Mutating a minibinder against the regulatory protein RecX

Our target was the regulatory protein RecX from Anaerolineae, possibly a single domain of it.

Target sequence: MLQSKKRVADAIDYLQEQATLDAAYRRDDDIVHYEKIILVLKRMGYRRAVAYLKTEAAIWRAMKRKQEYDLYRVVLNMVLPPK

Starting binder sequence: SEEEEEKKEKALKKALIKLAKAVYKIIADVDKKYGDEDDDDDEENEEEDELFNKVMIKILKKLKKRAKKDPDLSKEQIELVVKVIDAMIEQFQD

Folding the sequences together gives this model.
């Protein structure tokens, strides 16, 4: 298995777990980011998906939306190669 | 007022949506230009990813210059767009 594909698969598993927890007890945020990010990771090639996530992280950071920014950074840290 | 703040947020959101659409098109175009095959060798992928990031940063810097001169954007819209582009540059430098 390619290292990037394993990291992407791990990120998808994480997001599916978070979506399950969110459905169980999370508040009515009007943001459904988990399933959107899963779709990106499954449908885009690795480089496009990473660039998309970086772009989204930048947008949410500039809007001072820390929760959304942190989610995109967590996913980026999972899919990017380790330092 | 709430109505004035809502109009400002809507205008700012419109500018961000326009920027995001432009950036996503750029990502697709650059990826297509430098994507050969699905070659996931770590050394080769790392070099291609670094080149991709450098190209994205270069284009984002040009996009920032164009945004500062865009006659269709208000001063507040330009400030937000520039802030977002700078944040994007930071993300691609990582």

All the structures and effects described here come from a predictive model rather than measurement, and real binding may differ.

The first trial made three mutations in the starting binder: Y34D, A87Y and F92Q. Tyr34 had grazed the target's Arg47, while in the third helix Ala87 lay against target Ala58, and Phe92 against target Ala51 and Lys54. Predicted binding was greatly reduced. No reliable pose emerged, so we cannot inspect the new contacts or blame any one mutation. The starting design remained the parent, the best so far and the basis for the next trial.

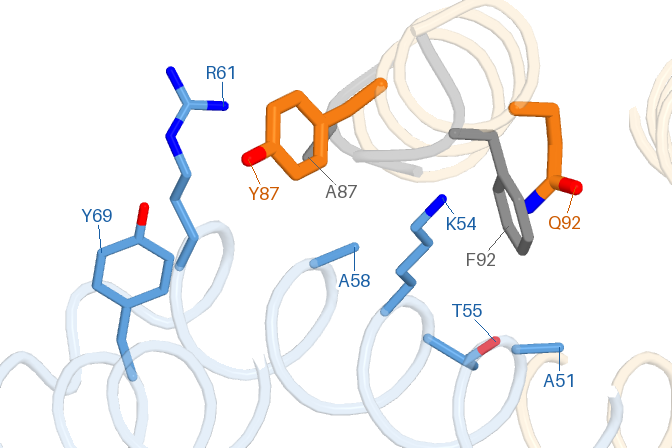
A87Y and F92Q near target Ala51, Lys54 and Ala58, with old side chains gray, new ones orange and target residues blue. Throughout, dashed lines are the polar contacts of just the one model drawn; the text goes by what most predictions agree on, which may be fewer bonds.

Trial 2 paired E44D with A87F. Glu44, in the binder's acidic loop, had no lasting contact, and Ala87 touched target Ala58. The pair was expected to enhance affinity, and this design became the parent. Asp44 met target Leu2 and hydrogen-bonded to target Ser4, while Phe87 spread across target Ala58, Arg61 and Ala62. Anchoring the loop, covering more of the target's helix, or both could explain the gain.

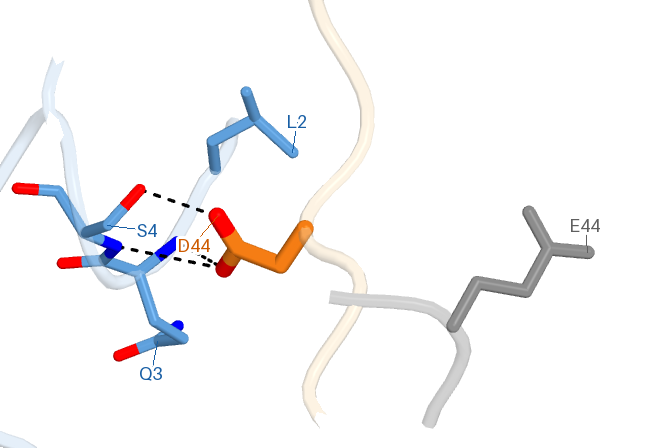
E44D beside target Leu2, Gln3 and Ser4, with the old binder laid onto the new pose.

Trial 3 brings us to the first helix, with Y24T. Tyr24 had rested against the target's Tyr52 and Thr55 and hydrogen-bonded to its Glu56. The mutant was expected to be a weaker binder. Thr24 kept no stable contact, probably because threonine is too short to cross the gap that the ring had filled.

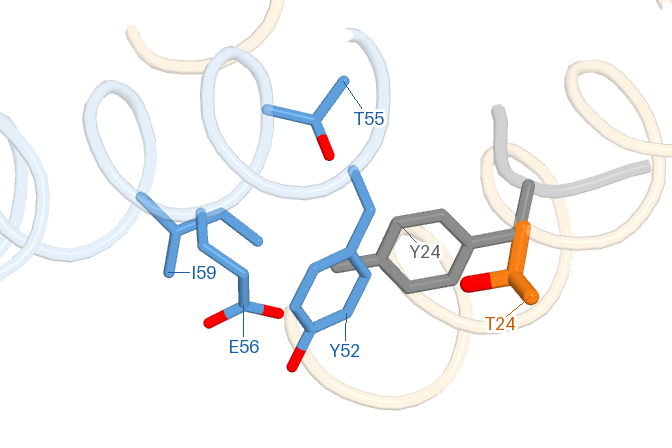
Y24T facing target Tyr52, Thr55 and Glu56.

Trial 4 combined Y24L, at that same tyrosine, with D41S, where the loop's aspartate had brushed target Leu2 and Lys5. Predicted binding was reduced. Leu24 reached only target Tyr52, and Ser41 had no consistent partner. The loop mutation may have contributed, but both replacements of Tyr24 suggest that the site favors a long ring with a hydrogen-bonding tip.

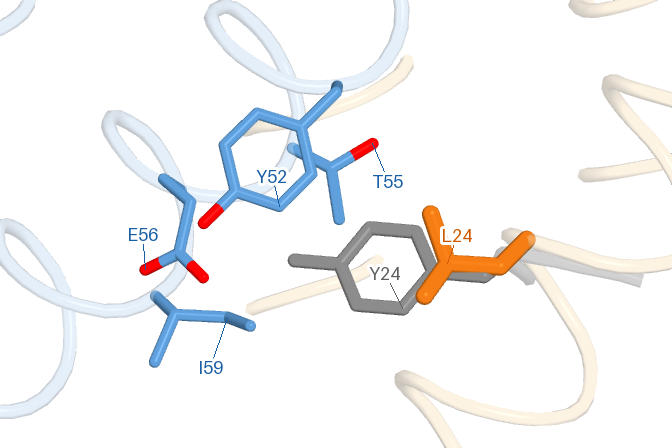
Y24L facing target Tyr52, Thr55 and Glu56.

In trial 5, I27Y replaced a first-helix isoleucine that sat against target Arg48 and Ala51. This was expected to hurt. Tyr27 kept the alanine contact and hydrogen-bonded to target Thr55, but the binder's Val23 lost that threonine, and its Asp31 lost a salt bridge to target Arg47. The larger ring seems to have gained its bond at its neighbors' expense.

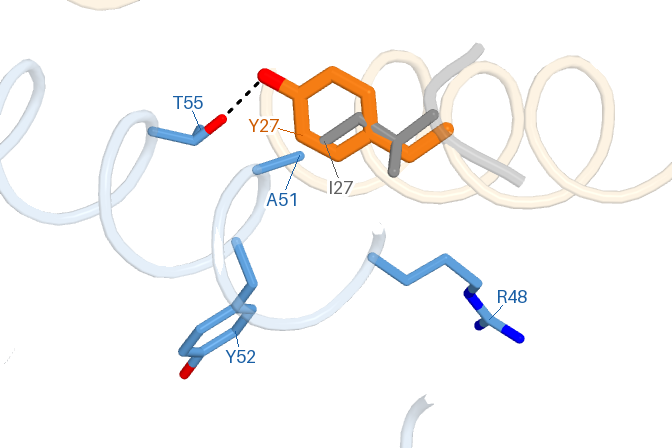
I27Y among target Arg48, Ala51, Tyr52 and Thr55.

Trial 6 reversed the charge of the binder's terminal side chain with D94K. Asp94 had formed salt bridges with the target's Arg73 and Lys83. Predicted binding was essentially unchanged, and the parent was kept. Lys94 put a positive charge near target Arg73, but an exposed, mobile chain end may gain or lose little from such pairings.

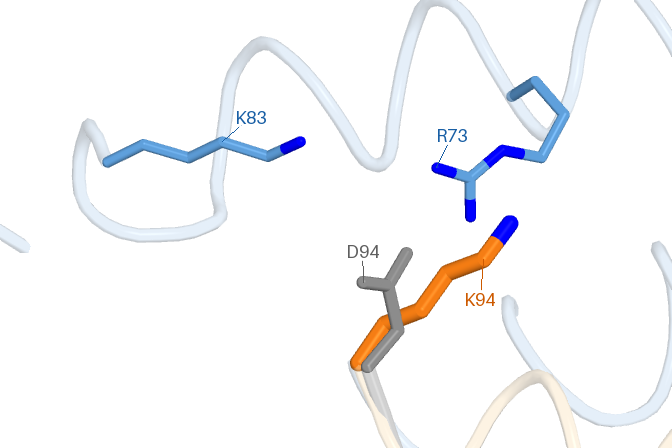
D94K near the target's Arg73 and Lys83.

Trial 7 was A20R, in the first helix, where alanine had only just reached target Ile59. The mutation was predicted to be advantageous and was carried forward. Arg20 lay along that isoleucine and formed a salt bridge with target Glu56, so its long stem and charged tip probably both contributed. Elsewhere, the binder's Leu80 gained contact with target Ala62 and Met63, while its Asp94 lost its salt bridges.

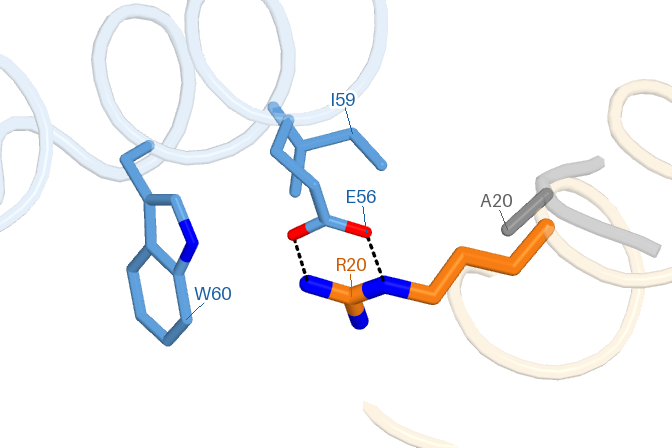
A20R beside target Glu56, Ile59 and Trp60.

Trial 8 introduced D31G and F92W. Asp31 had formed salt bridges with target Arg47 and Arg48, and Phe92 had covered target Ala51 and Lys54. Together the mutations were expected to reduce affinity. Gly31 gave up the bridges, while Trp92 touched the same residues as phenylalanine. Glycine may also have loosened the first helix, although we cannot separate its effect from that of the bulkier ring.

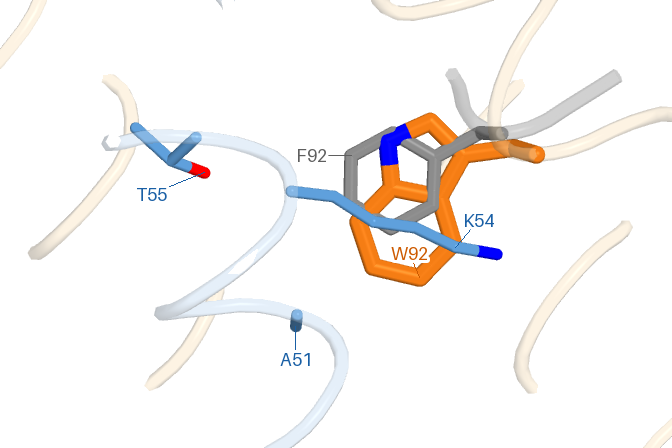
F92W next to target Ala51, Lys54 and Thr55.

Trial 9 changed that same phenylalanine alone, with F92M. It was predicted to be tolerated, but was not adopted. Met92 merely skimmed target Lys54, while the binder's Asp42 gained a salt bridge with target Lys5. Either the ring was dispensable or the new loop contacts made up for it.

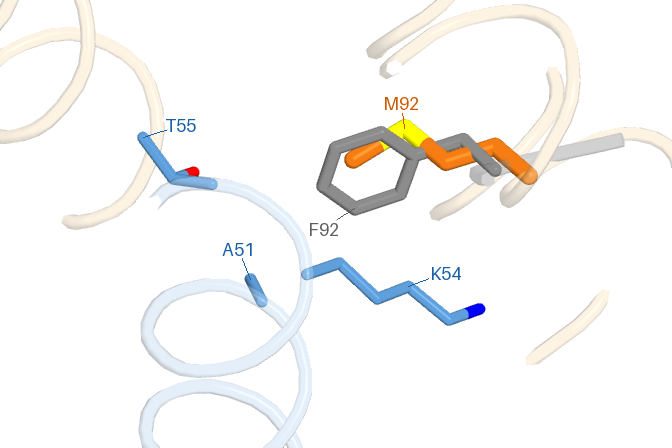
F92M next to target Ala51, Lys54 and Thr55.

Trial 10 put L16I, R20I and I27T into the first helix. Leu16 had touched target Met63, Arg20 target Glu56 and Ile59, and Ile27 target Arg48 and Ala51. The result was expected to be a much weaker binder. Ile16 and Ile20 both met target Ile59, and Thr27 scarcely reached the old partners. Target Glu56 lost both its salt bridge and its hydrogen bond from the binder's Tyr24. Those losses, together with thinner packing at position 27, plausibly added up.

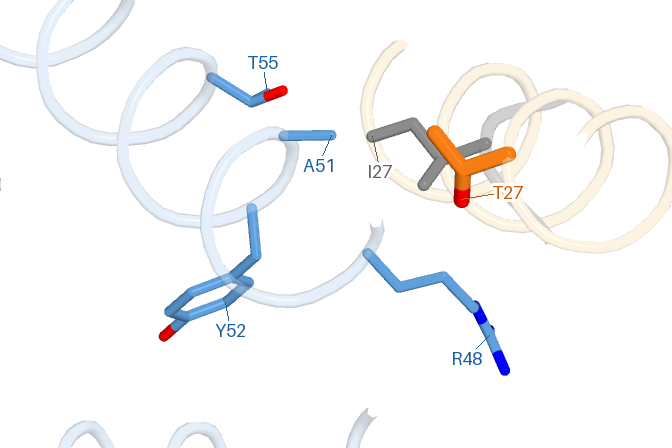
I27T near target Arg48 and Ala51.

Trial 11 tested E43G, D44I and F87K. Glu43 had grazed target Leu2, Asp44 had hydrogen-bonded to target Ser4, and Phe87 had covered target Ala58, Arg61 and Ala62. The set was predicted to be severely damaging. Both new loop residues made only glancing contacts. Lys87 brought a positive charge beside target Arg61, which lost its salt bridge to the binder's Glu90. Repulsion is a likely contributor, though the loop changes may share the blame.

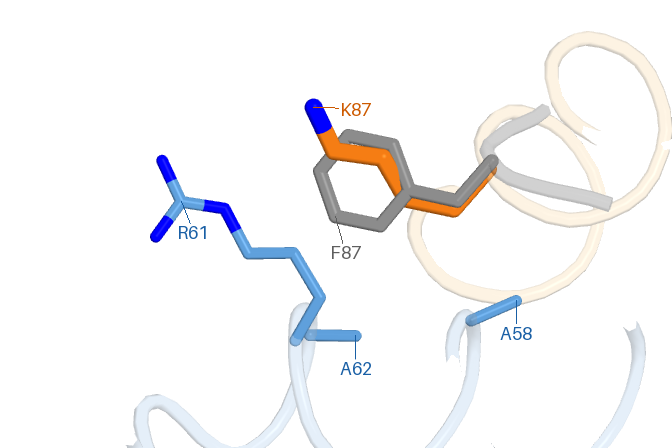
F87K against target Ala58, Arg61 and Ala62.

Trial 12 brought together D31L, K83L and Q91M. Asp31 had paired with target Arg47 and Arg48, the binder's Lys83 had touched target Ala62, and Gln91 had hydrogen-bonded to target Lys54 and Arg73. Predicted binding was improved, giving us a new parent. Leu31, Leu83 and Met91 each kept the same partners through nonpolar contact. Arginine and lysine have long hydrocarbon stems, which may explain why hydrophobic residues suited this charged surface, but no single mutation can take the credit.

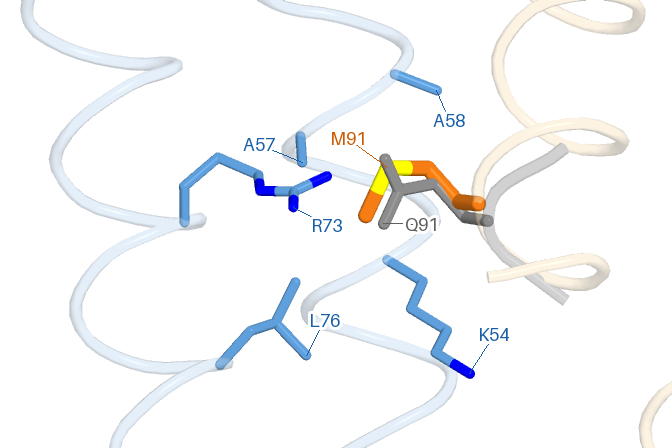
Q91M among target Lys54, Ala58, Arg73 and Leu76.

Trial 13 made D42T and V84S. Asp42 had touched target Gln3 and Lys5, with a backbone hydrogen bond to target Ser4, and Val84 had sat against target Ile59 and Ala62. Expected affinity stayed about level, and the parent stood. Both new residues made only faint contact. The binder's Leu16 picked up target Ile59, perhaps compensating for the valine.

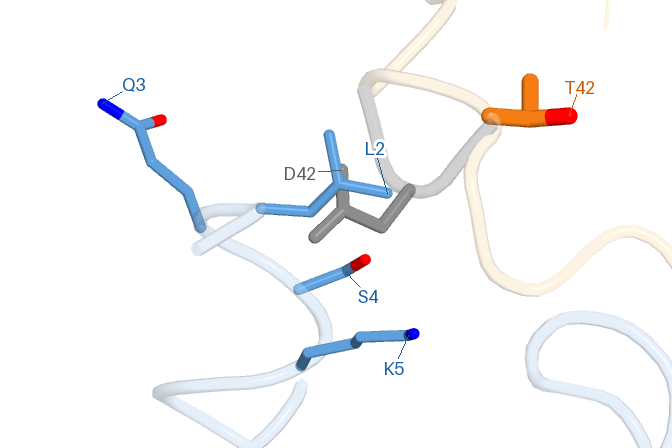
D42T beside target Leu2, Gln3, Ser4 and Lys5.

In trial 14, D36G removed a loop side chain that had lightly touched target Arg47. The mutation was predicted to be neutral and was not kept. Gly36 brushed the same arginine, suggesting that the aspartate had added little.

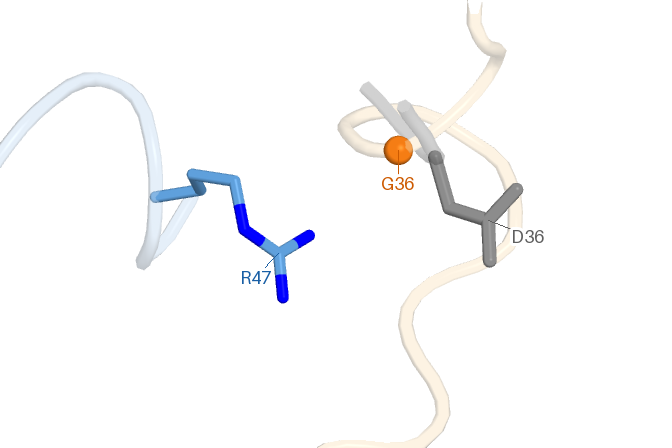
D36G near target Arg47.

Trial 15 was E43A, at a loop position with no regular partner in the parent. It was expected neither to help nor to hurt, and was set aside. Ala43 settled against target Tyr46, but the binder's Asp42 and Asp44 lost contacts, so the loop apparently traded one foothold for another.

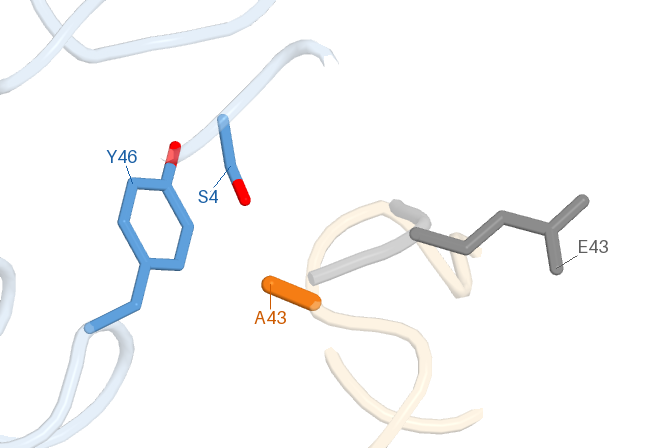
E43A near target Ser4 and Tyr46, with the old binder laid onto the new pose.

Trial 16 combined D39N and D41E in the loop with E76D in the third helix. None of the old residues had held on to the target. Predicted binding was about the same, leaving the parent in place. The replacements found no partners either, which probably explains the result.

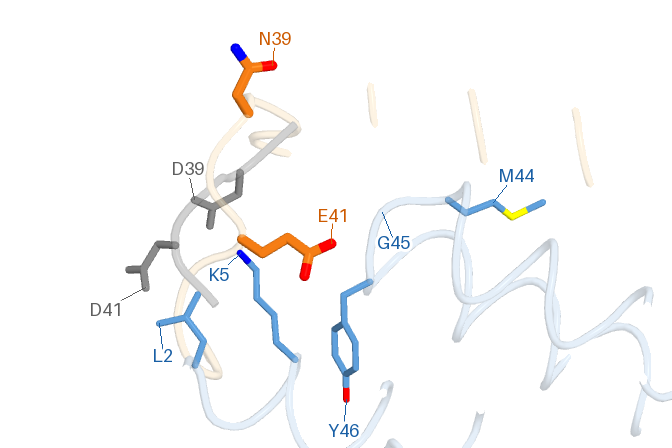
D41E and D39N with target Leu2, Lys5, Met44 and Tyr46.

Trial 17, A22S, altered a first-helix alanine outside the interface. The mutation was predicted to be tolerated, without displacing the parent. Ser22 also stayed clear of the target, so its hydroxyl presumably had nothing there to engage.

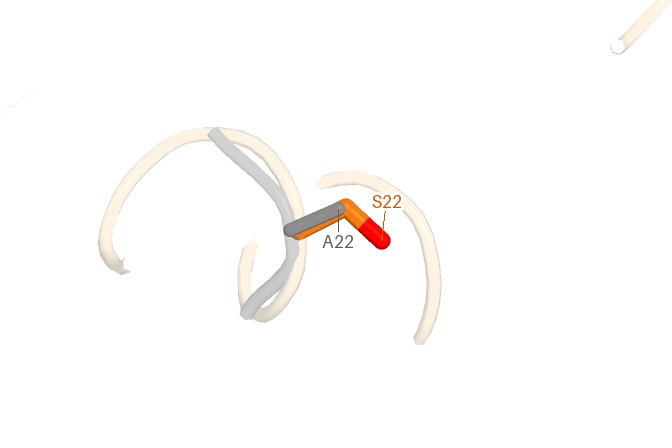
A22S, with no target residue close enough to be drawn.

Trial 18 made A28D, K33A and V84S. Ala28 and Lys33 had lacked lasting contacts, whereas Val84 had met target Ile59 and Ala62. The mutant was expected to bind about as well as the parent, which was retained. Asp28 formed a salt bridge with target Arg48, Ala33 stayed unengaged, and Ser84 made slight contact as the binder's Leu16 again reached target Ile59. Gains and losses may have canceled, or each may have been small.

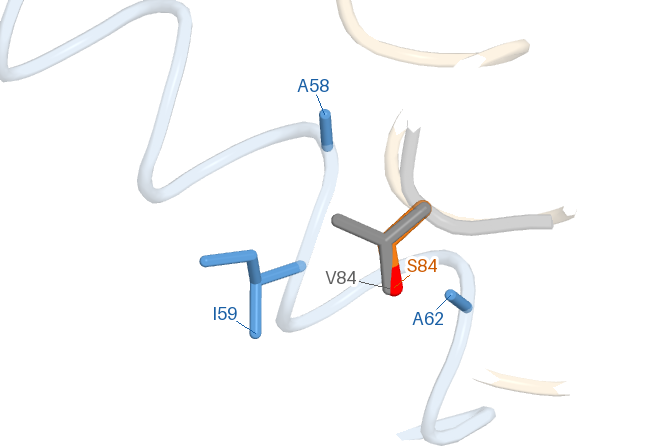
V84S facing target Ala58, Ile59 and Ala62.

Trial 19 tested D42T alone, replacing the aspartate that lay along target Gln3, Ser4 and Lys5. Predicted binding was effectively unchanged. Thr42 only grazed target Leu2 and Ser4, and the binder's Asp44 lost target Pro81, suggesting that these loop contacts carried little weight.

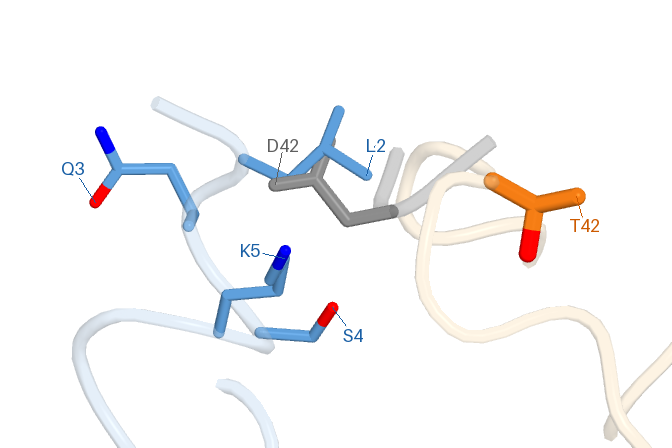
D42T alongside target Leu2, Gln3, Ser4 and Lys5.

The best design overall was therefore the parent from trial 12, carrying A20R, D31L, E44D, K83L, A87F and Q91M. It had a confidently predicted interface and was expected to be a much stronger binder than the starting design.

Final binder sequence: SEEEEEKKEKALKKALIKLRKAVYKIIADVLKKYGDEDDDDDEDNEEEDELFNKVMIKILKKLKKRAKKDPDLSKEQIELVVLVIDFMIEMFQD

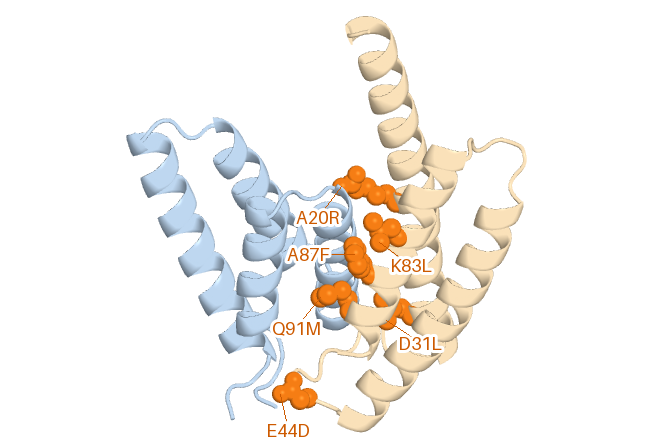
The whole final complex, with the target pale blue, the binder pale orange and side chains that differ from the start as orange spheres.

So what does this target want? The predictions favored hydrophobic cover over its helix from Ala51 to Met63, with well-placed polar partners. On the binder's first helix, the clearest preferences were arginine at 20 and tyrosine at 24, both combining packing with a bond to target Glu56, and a compact hydrophobic residue such as isoleucine at 27. Phenylalanine at 87, leucines at 31 and 83, methionine at 91 and aspartate at 44 were favored too, though only in combinations. The binder's Val23, Phe52 and Met88 supplied further packing, and its Glu48, Asp49 and Glu90 paired with target arginines, but none of these was mutated.

The predictions argued against shortening the binder's Tyr24 or crowding position 27 with a ring and, less directly, against glycine at 31 or a positive charge beside target Arg61. Much of the loop and the chain end tolerated change without benefit. Above all, the predictions favored side chains that reached the target and lay along it without displacing their neighbors.